The target is a DUF2203 domain-containing protein from Vulgatibacter.

Target sequence: MRYFSIEEANRMVPFLQQTFERIRFRSMELARAGMLLSQQGDRSLPGTPIPEDLADGHRRLRLRRDHLLSKIQEAIDNLTEVGVVVKRGDGLVDFPSRRGDRQVMLCWSFGEPAVDHWHELDDDFEGRQAILRPASFQRAYVN

Starting minibinder sequence: MKKLIKEVKEVFEKVEKEMKELGEKGISDEEKYMLNSAIIFIEMGAKSKNPIIAEIYYRAAYSVLKELLEILKKKR

Predicted starting complex, target first:
């Protein structure tokens, strides 16, 4: 388990902002591709093998849908790989951190300019608190 | 997520009620296409193992159904 300092979490904010902007855009495009496939009478789920005899335009729609979904999944997986906990697809994330010897979560929501809230492990966005004493939280790599 | 799924089901039921009252002649091919798309999005949400992906599909379904409901209500 990786722990983030407030400084480390804040350094990620521009990347998170860009990541969720891209997820939002790709989600809209995924929905559009799905509607176009439905217009073709195609009720297939993403990942269904694409018939070799599918018309080129229809095939391109299948490929676009599968590609968009893959890129969204990849973005979420990349965040998880570096230790960020993605709570919602519209951009609610937690960063595991420590306050003293106690494990807590730093909290960020899409659109916020900084990580400036935290909550206990068993709380969530609704129970989050402002960071009043930054020095009491996990340091970047040494206390 | 439970709240989102409930909201999707509620709007879906309202759309079905409006379509029943309008009858087949009162529903365009585009409106039928919108409904079918929403059904597919709901199926994809229900079958997704990743809750973030499921949420994306349910929000797509909700958006289409809300738009469709407004279109159908204007016909009455």

Every structure and binding outcome described here comes from computational prediction rather than measurement.

How do the binder mutations Y33D and A60T change binding to the target?

Prediction: They boost binding. On the binder's second helix, Asp33 stays against target Ser38 and Gln39, as tyrosine does, and adds a hydrogen bond to Ser38. On the third helix, Thr60 rests against target Ala31, which the smaller alanine only grazes. Either mutation could be responsible, and both go forward in what is now the current lead.

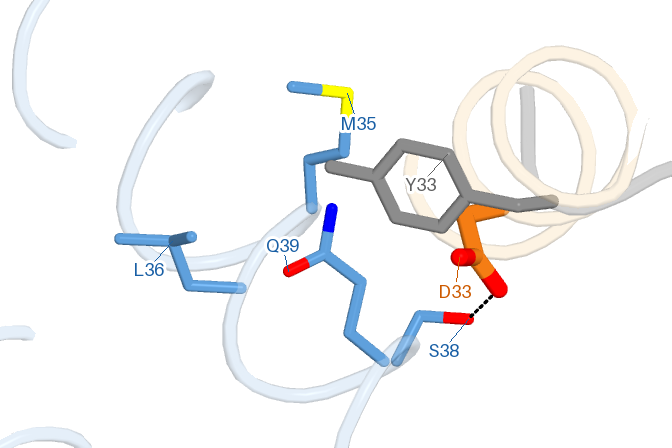
Y33D beside target Met35, Ser38 and Gln39, with the old side chain gray, the new one orange and target residues blue. These views use one predicted model apiece and draw its polar contacts as dashes; only those that persist from model to model count as bonds in the text.

Is the current lead improved by S37A, I40L and E55S?

Prediction: It appears not; binding worsens. Binder residue 37 shifts from target Gly34 to Met35 and Ser38, and Leu40 still meets target Arg43. On the third helix, Ser55 gives up glutamate's contact with target Arg88 and its hydrogen bond to the Gly89 backbone. Serine may be too short here, though its effect is not isolated. The lead is unchanged.

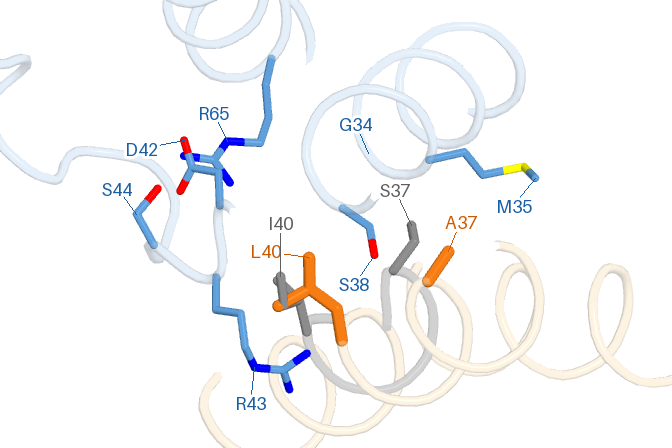
I40L and S37A near target Gly34, Met35, Ser38 and Arg43.

Do K6R, S37A and V64I render the binder less effective at binding the target?

Prediction: No, more effective. On the third helix, Ile64 reaches target Ala31 and Met35, where valine only brushes Ala31. Ala37 again trades target Gly34 for Met35, while binder residue 6, on the first helix, has no lasting contact either way. Nonpolar company for the target's methionine is a plausible reason for the gain. All three mutations join the current lead.

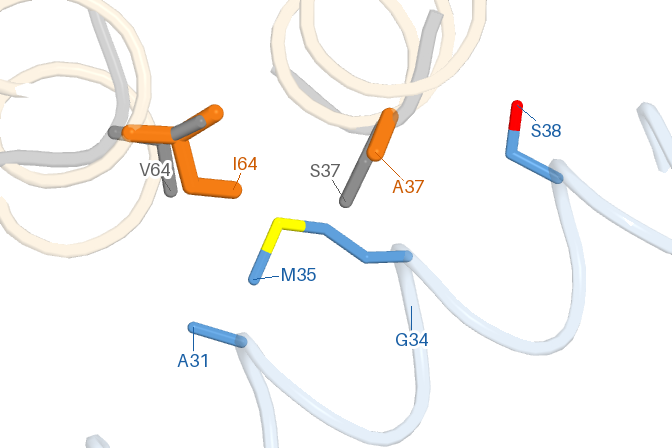
S37A and V64I with target Ala31, Gly34, Met35 and Ser38.

What do I40Y, F41R and M44V, all on the second helix, do to binding?

Prediction: They erode it severely. Binder Phe41 lies against target Leu30, Ala31 and Gly34, a largely nonpolar patch that charged arginine scarcely engages and probably does not suit. Tyr40 and Val44 both lose target Leu45. New hydrogen bonds from Tyr40 to target Arg65 and the Ser44 backbone do not rescue the design, which is dropped.

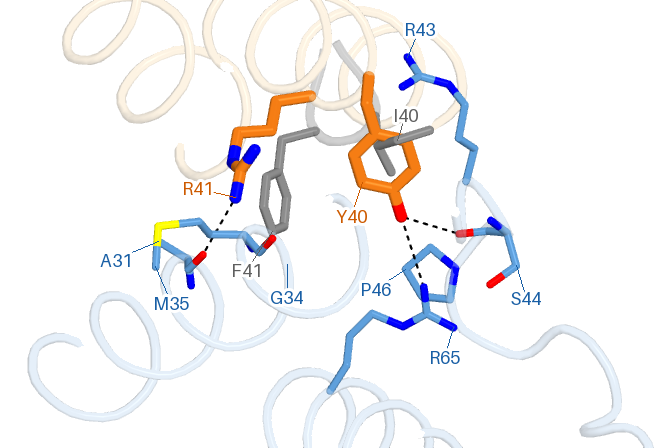
I40Y and F41R among target Ala31, Gly34, Arg43, Ser44 and Arg65.

Is this binder improved by D33N, I40L and I52M?

Prediction: It appears not; binding worsens greatly. Asn33 loses target Ser38, Leu40 loses target Leu45, and Met52, on the third helix, loses target Ile76. Binder Glu43 gains a salt bridge with target Arg43, apparently too little compensation. Even similar side chains differ in shape or charge, and several small misfits may add up. None is kept.

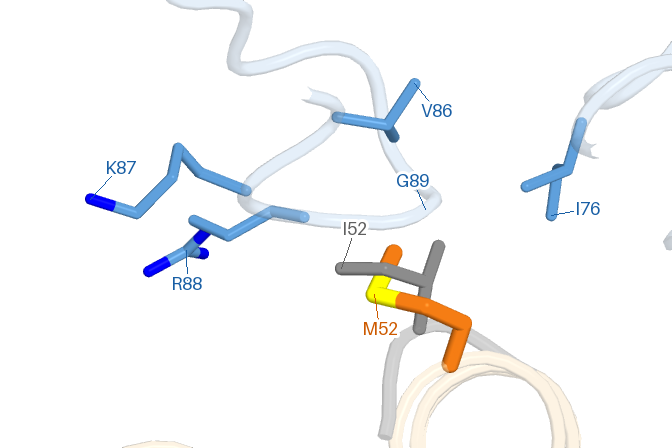
I52M beside target Ile76, Val86, Lys87 and Arg88.

Do K47I and E55K make the current lead a less effective binder?

Prediction: Yes, far less effective. In the lead, binder Lys47 leans on target Leu45, and Glu55 lies against target Arg88 while hydrogen bonding to the Gly89 backbone. The variant cannot be placed reliably on the target, so its contacts are unknown. Repulsion between Lys55 and target Arg88 is one possible cause. Both mutations are discarded.

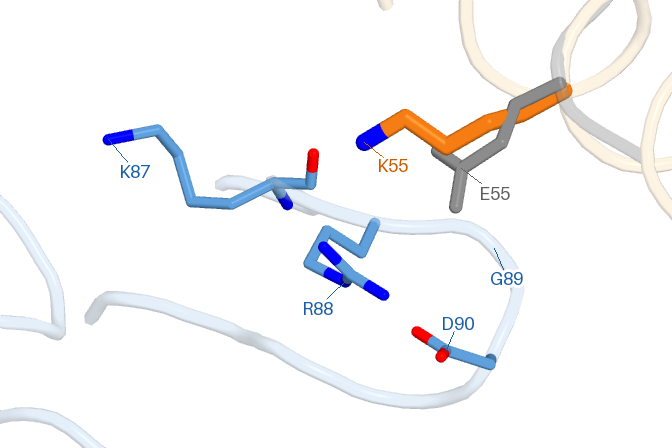
E55K, overlaid on the earlier design's pose, near target Arg88, Gly89 and Asp90.

How does binding respond to D33H and N36L?

Prediction: It weakens. Both sites are on the second helix. His33 keeps aspartate's contacts with target Ser38 and Gln39 and adds a hydrogen bond to the Ser38 backbone. Leu36 touches target Arg43, as asparagine does. These contacts do not explain the decline, and the current lead stands.

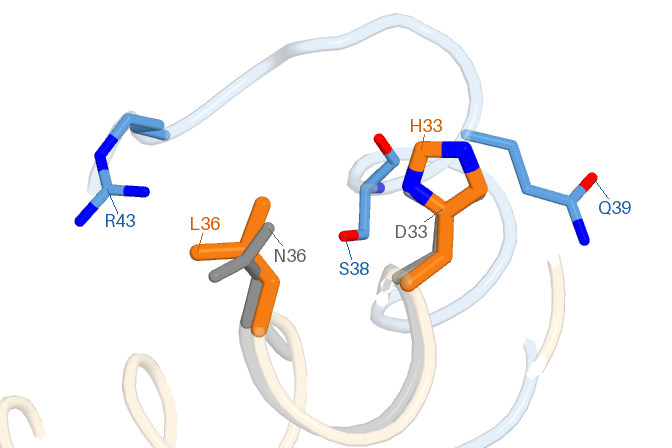
D33H and N36L with target Ser38, Gln39 and Arg43.

Do D33S and M44A improve this binder?

Prediction: It appears so, and by a large margin. Ser33 meets target Ser38 and Gln39 just as aspartate does. Ala44 gives up methionine's contact with target Leu45 but keeps Pro46. Meanwhile binder Tyr57 gains target Pro46 and binder Ile56 gains target Ile72, although Phe41 loses target Ala31. Less bulk at position 44 may let the helices settle more snugly. Both mutations enter the current lead.

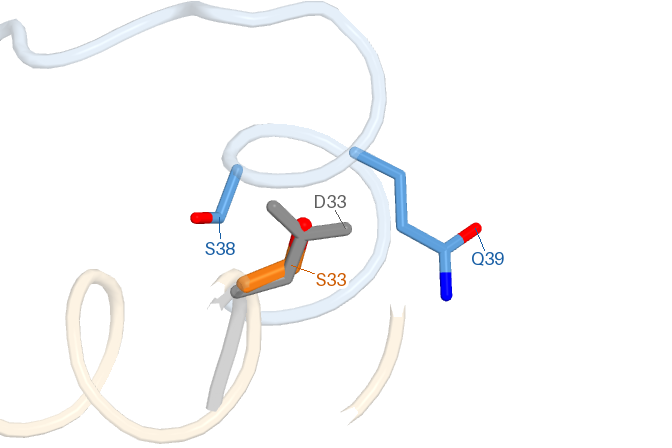
D33S next to target Ser38 and Gln39.

Is the binder less effective with I40V, Y57N and S63I?

Prediction: Yes, less effective. Val40 preserves isoleucine's contacts with target Arg43 and Leu45. On the third helix, Tyr57 spans target Pro46 and Leu69, whereas the shorter, polar Asn57 only skims Leu69. Ile63 lacks even serine's faint contact with target Ala31. Losing the aromatic ring seems the likeliest cost, and the design is set aside.

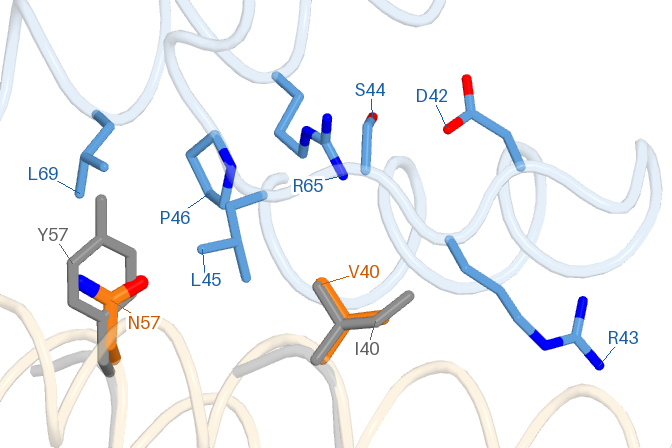
I40V and Y57N near target Arg43, Leu45, Pro46 and Leu69.

How do Y57N and S63I change binding when binder Ile40 is left in place?

Prediction: They still erode it. Asn57 makes only glancing contact with target Pro46 and Leu69, and Ile63, like serine, hardly reaches target Ala31. The pair therefore does harm without I40V, probably because asparagine cannot cover the nonpolar surface that tyrosine does. The current lead retains Tyr57 and Ser63.

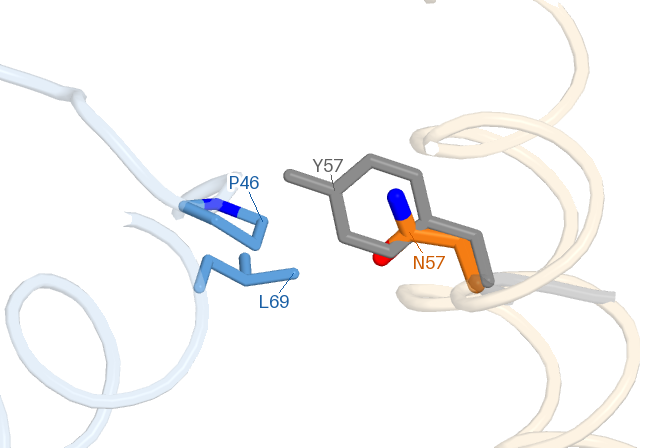
Y57N beside target Pro46 and Leu69.

Is the current lead improved by E43V, I52T and K73E?

Prediction: It appears not; binding worsens. Binder Ile52 nestles against target Ile76 and the strand residues Val86, Lys87 and Arg88, but the smaller, more polar Thr52 holds only Ile76. Val43 keeps glutamate's contact with target Leu45, and binder residue 73 has no stable partner in either form. Losing the strand is the likely problem. No mutation is retained.

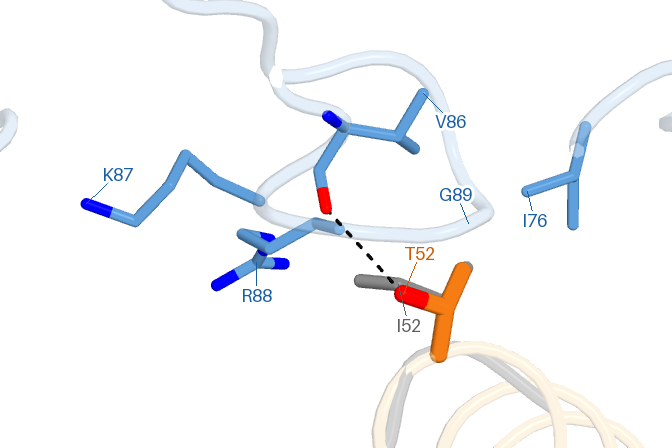
I52T with target Ile76, Val86, Lys87 and Arg88.

Do A37K, N50A and R59A render the binder less effective?

Prediction: Yes, much less effective. In the current lead, Ala37 sits against target Met35, loop residue Asn50 grazes target Gln73, and Arg59 forms a salt bridge with target Asp90. No trustworthy bound arrangement emerges for the variant, so explanations are tentative: lysine may crowd the space alanine occupies, and Ala59 cannot form the salt bridge. The design is dropped.

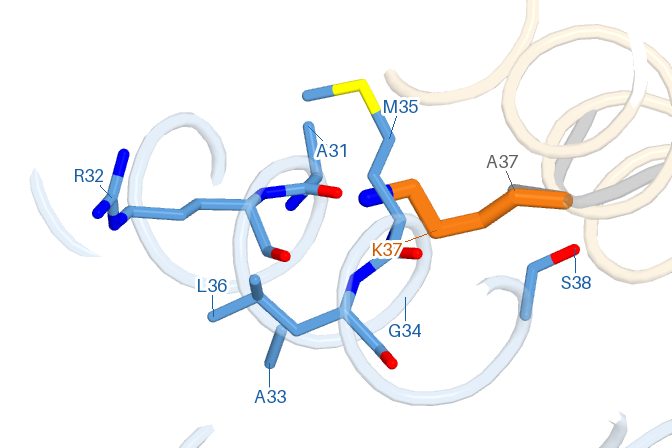
A37K, overlaid on the earlier design's pose, near target Ala31, Gly34, Met35 and Ser38.

What effect do M1N and N36D have on binding?

Prediction: They leave it about as it is. Asp36 turns asparagine's hydrogen bond with target Arg43 into a salt bridge, while the binder's first residue has no lasting contact before or after. A new charge pair need not help, perhaps because charged groups must give up favorable interactions with water. The current lead stays.

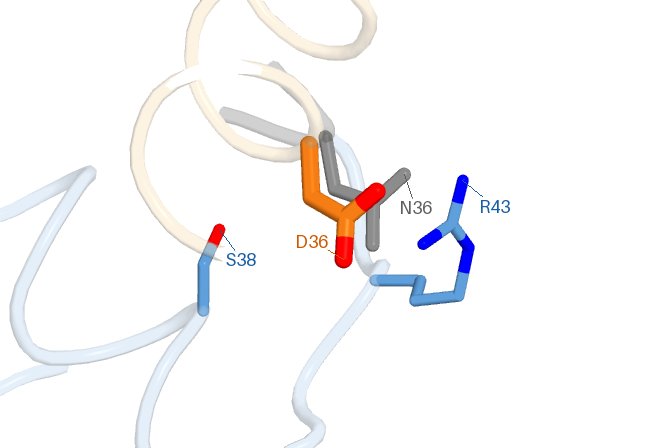
N36D beside target Ser38 and Arg43.

Is this binder improved by M1N and I40V?

Prediction: It appears not; little changes. Asn1 again finds no steady partner, and Val40 touches target Arg43 and Leu45 just as isoleucine does. Both valine and isoleucine branch next to the backbone, so that shape may matter more here than isoleucine's extra carbon. Neither mutation is adopted.

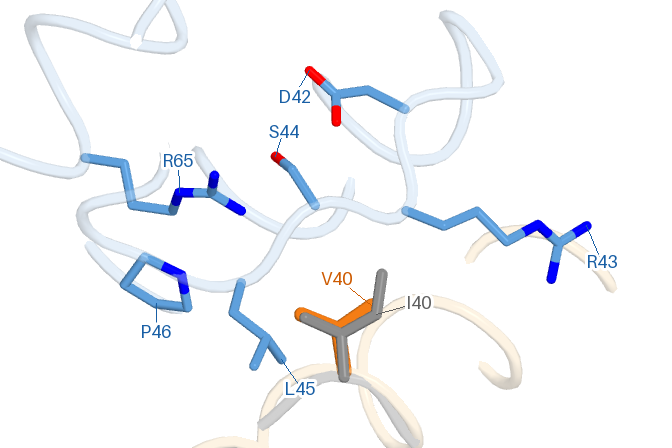
I40V near target Arg43, Ser44 and Leu45.

Do S33D and I40V make the binder less effective?

Prediction: No; about equally effective. Asp33 keeps target Ser38 and Gln39, and Val40 keeps target Arg43 and Leu45, though some contacts elsewhere lapse, including binder Asn36's hydrogen bond to Arg43. Since restoring aspartate costs so little, M44A is probably the main source of the earlier large gain. The current lead is unchanged.

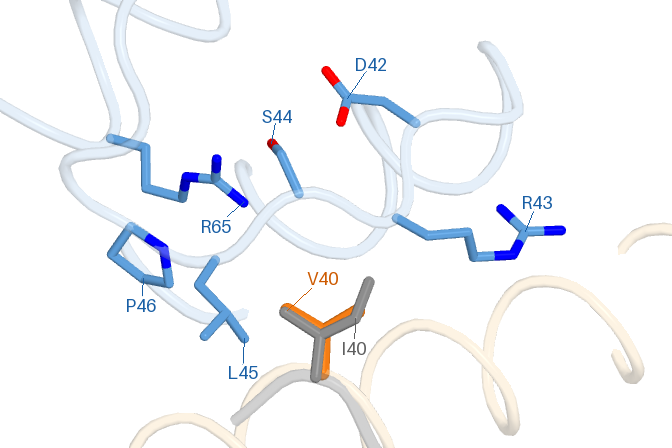
I40V with target Arg43, Leu45, Pro46 and Arg65.

How do S33D and P51D alter binding to the target?

Prediction: They leave it much the same. Asp33 again matches serine's contacts with target Ser38 and Gln39. Binder residue 51, at the start of the third helix, has no persistent contact as proline or aspartate. Either small polar residue seems to serve at position 33, and the current lead keeps Ser33 and Pro51.

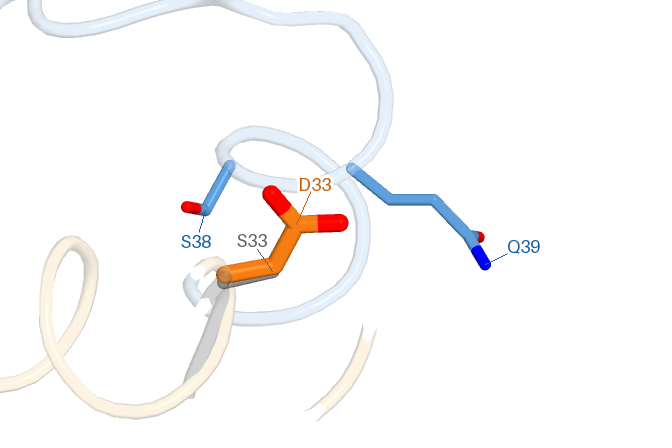
S33D beside target Ser38 and Gln39.

Do F41Y, E43F and A44L improve the current lead?

Prediction: It appears not; binding worsens sharply. Tyr41 keeps target Leu30 and Gly34 and adds a hydrogen bond to the Leu30 backbone. Phe43 stays on target Leu45, and Leu44 reaches it as well as Pro46. However, binder Ile40 and Lys47 lose Leu45, and Asn36 loses its hydrogen bond to target Arg43. The larger side chains may displace their neighbors. All three are rejected.

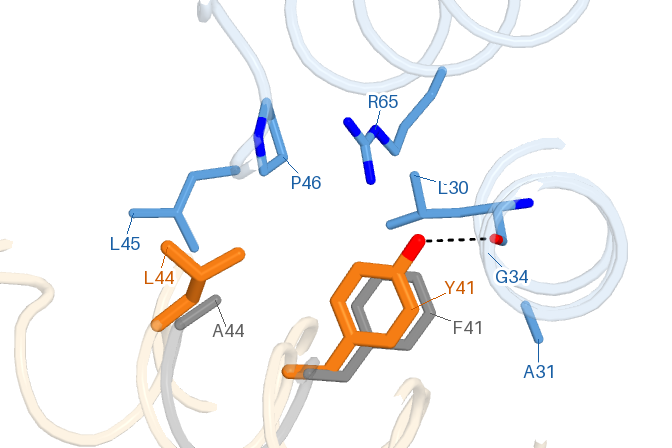
F41Y and A44L among target Leu30, Gly34, Leu45 and Pro46.

Is the binder rendered less effective by I40Q and I56L?

Prediction: Yes, less effective. Gln40 keeps target Arg43 and hydrogen bonds to the Asp42 backbone, but lets go of Leu45. Leu56 keeps target Ile72 and exchanges Gly89 for Leu30. Binder Glu55 gains a salt bridge with target Arg88, while Asn36 loses its hydrogen bond. A poorer nonpolar fit may outweigh the new polar links. The current lead stands.

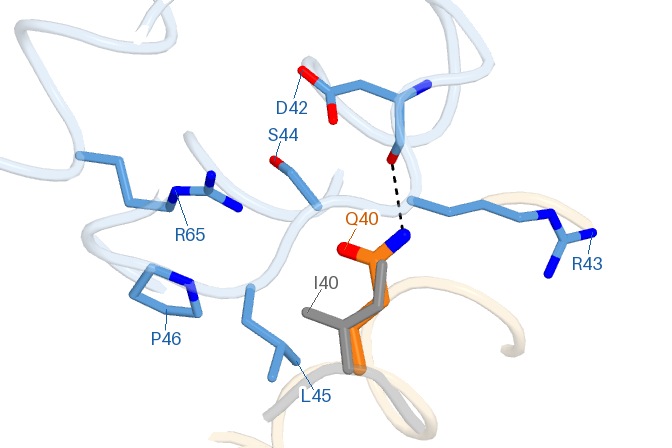
I40Q near target Asp42, Arg43 and Leu45.

How do A37S, I40V and F41H change binding?

Prediction: They erode it greatly. Ser37 only brushes target Met35, and His41 replaces phenylalanine's close fit against target Leu30 and Gly34 with faint contacts. Binder Ala44 and Ile56 also lose their partners. Val40 keeps its contacts and is tolerated in other designs, so added polarity at positions 37 and 41 is the likelier cause. These mutations are not kept.

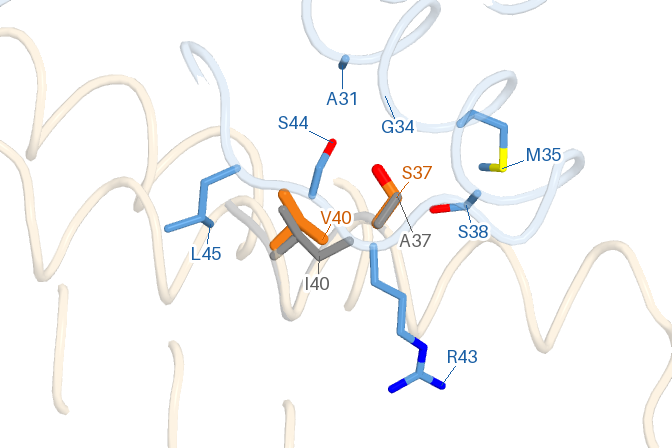
I40V and A37S with target Met35, Ser38, Arg43 and Leu45.

The best design overall is the lead established by D33S and M44A. Relative to the start it carries K6R, Y33S, S37A, M44A, A60T and V64I, and it is predicted to bind far better, with a confidently modelled interface.

Final sequence: MKKLIREVKEVFEKVEKEMKELGEKGISDEEKSMLNAAIIFIEAGAKSKNPIIAEIYYRTAYSILKELLEILKKKR

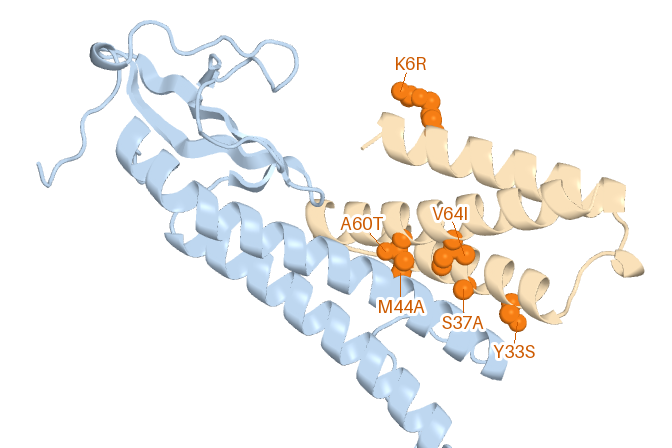
The whole final complex, with the target pale blue, the binder pale orange and side chains that differ from the start as orange spheres.

For this target, the predictions favor a close, mostly nonpolar fit along the binder's second and third helices, though grouped mutations leave individual roles inferred. Binder Phe41, Ala37, Thr60 and Ile64 cover the target helix around Leu30, Ala31, Gly34 and Met35. Against the target loop from Arg43 to Pro46, the favored binder residues are isoleucine or valine at 40, a small alanine at 44 and an aromatic tyrosine at 57. Binder Ile52 and Ile56 extend the interface to target Ile72, Ile76 and the neighboring strand.

Among polar positions, the predictions favor serine or aspartate at binder 33 beside target Ser38, asparagine or aspartate at 36 facing target Arg43, and keeping binder Glu55 and Arg59 near target Arg88, Gly89 and Asp90. They disfavor designs that put polar or charged groups at 41, lysine at 37, bulk at 44 or smaller polar residues at 52 and 57, and those that gain a hydrogen bond or salt bridge at the expense of nonpolar fit.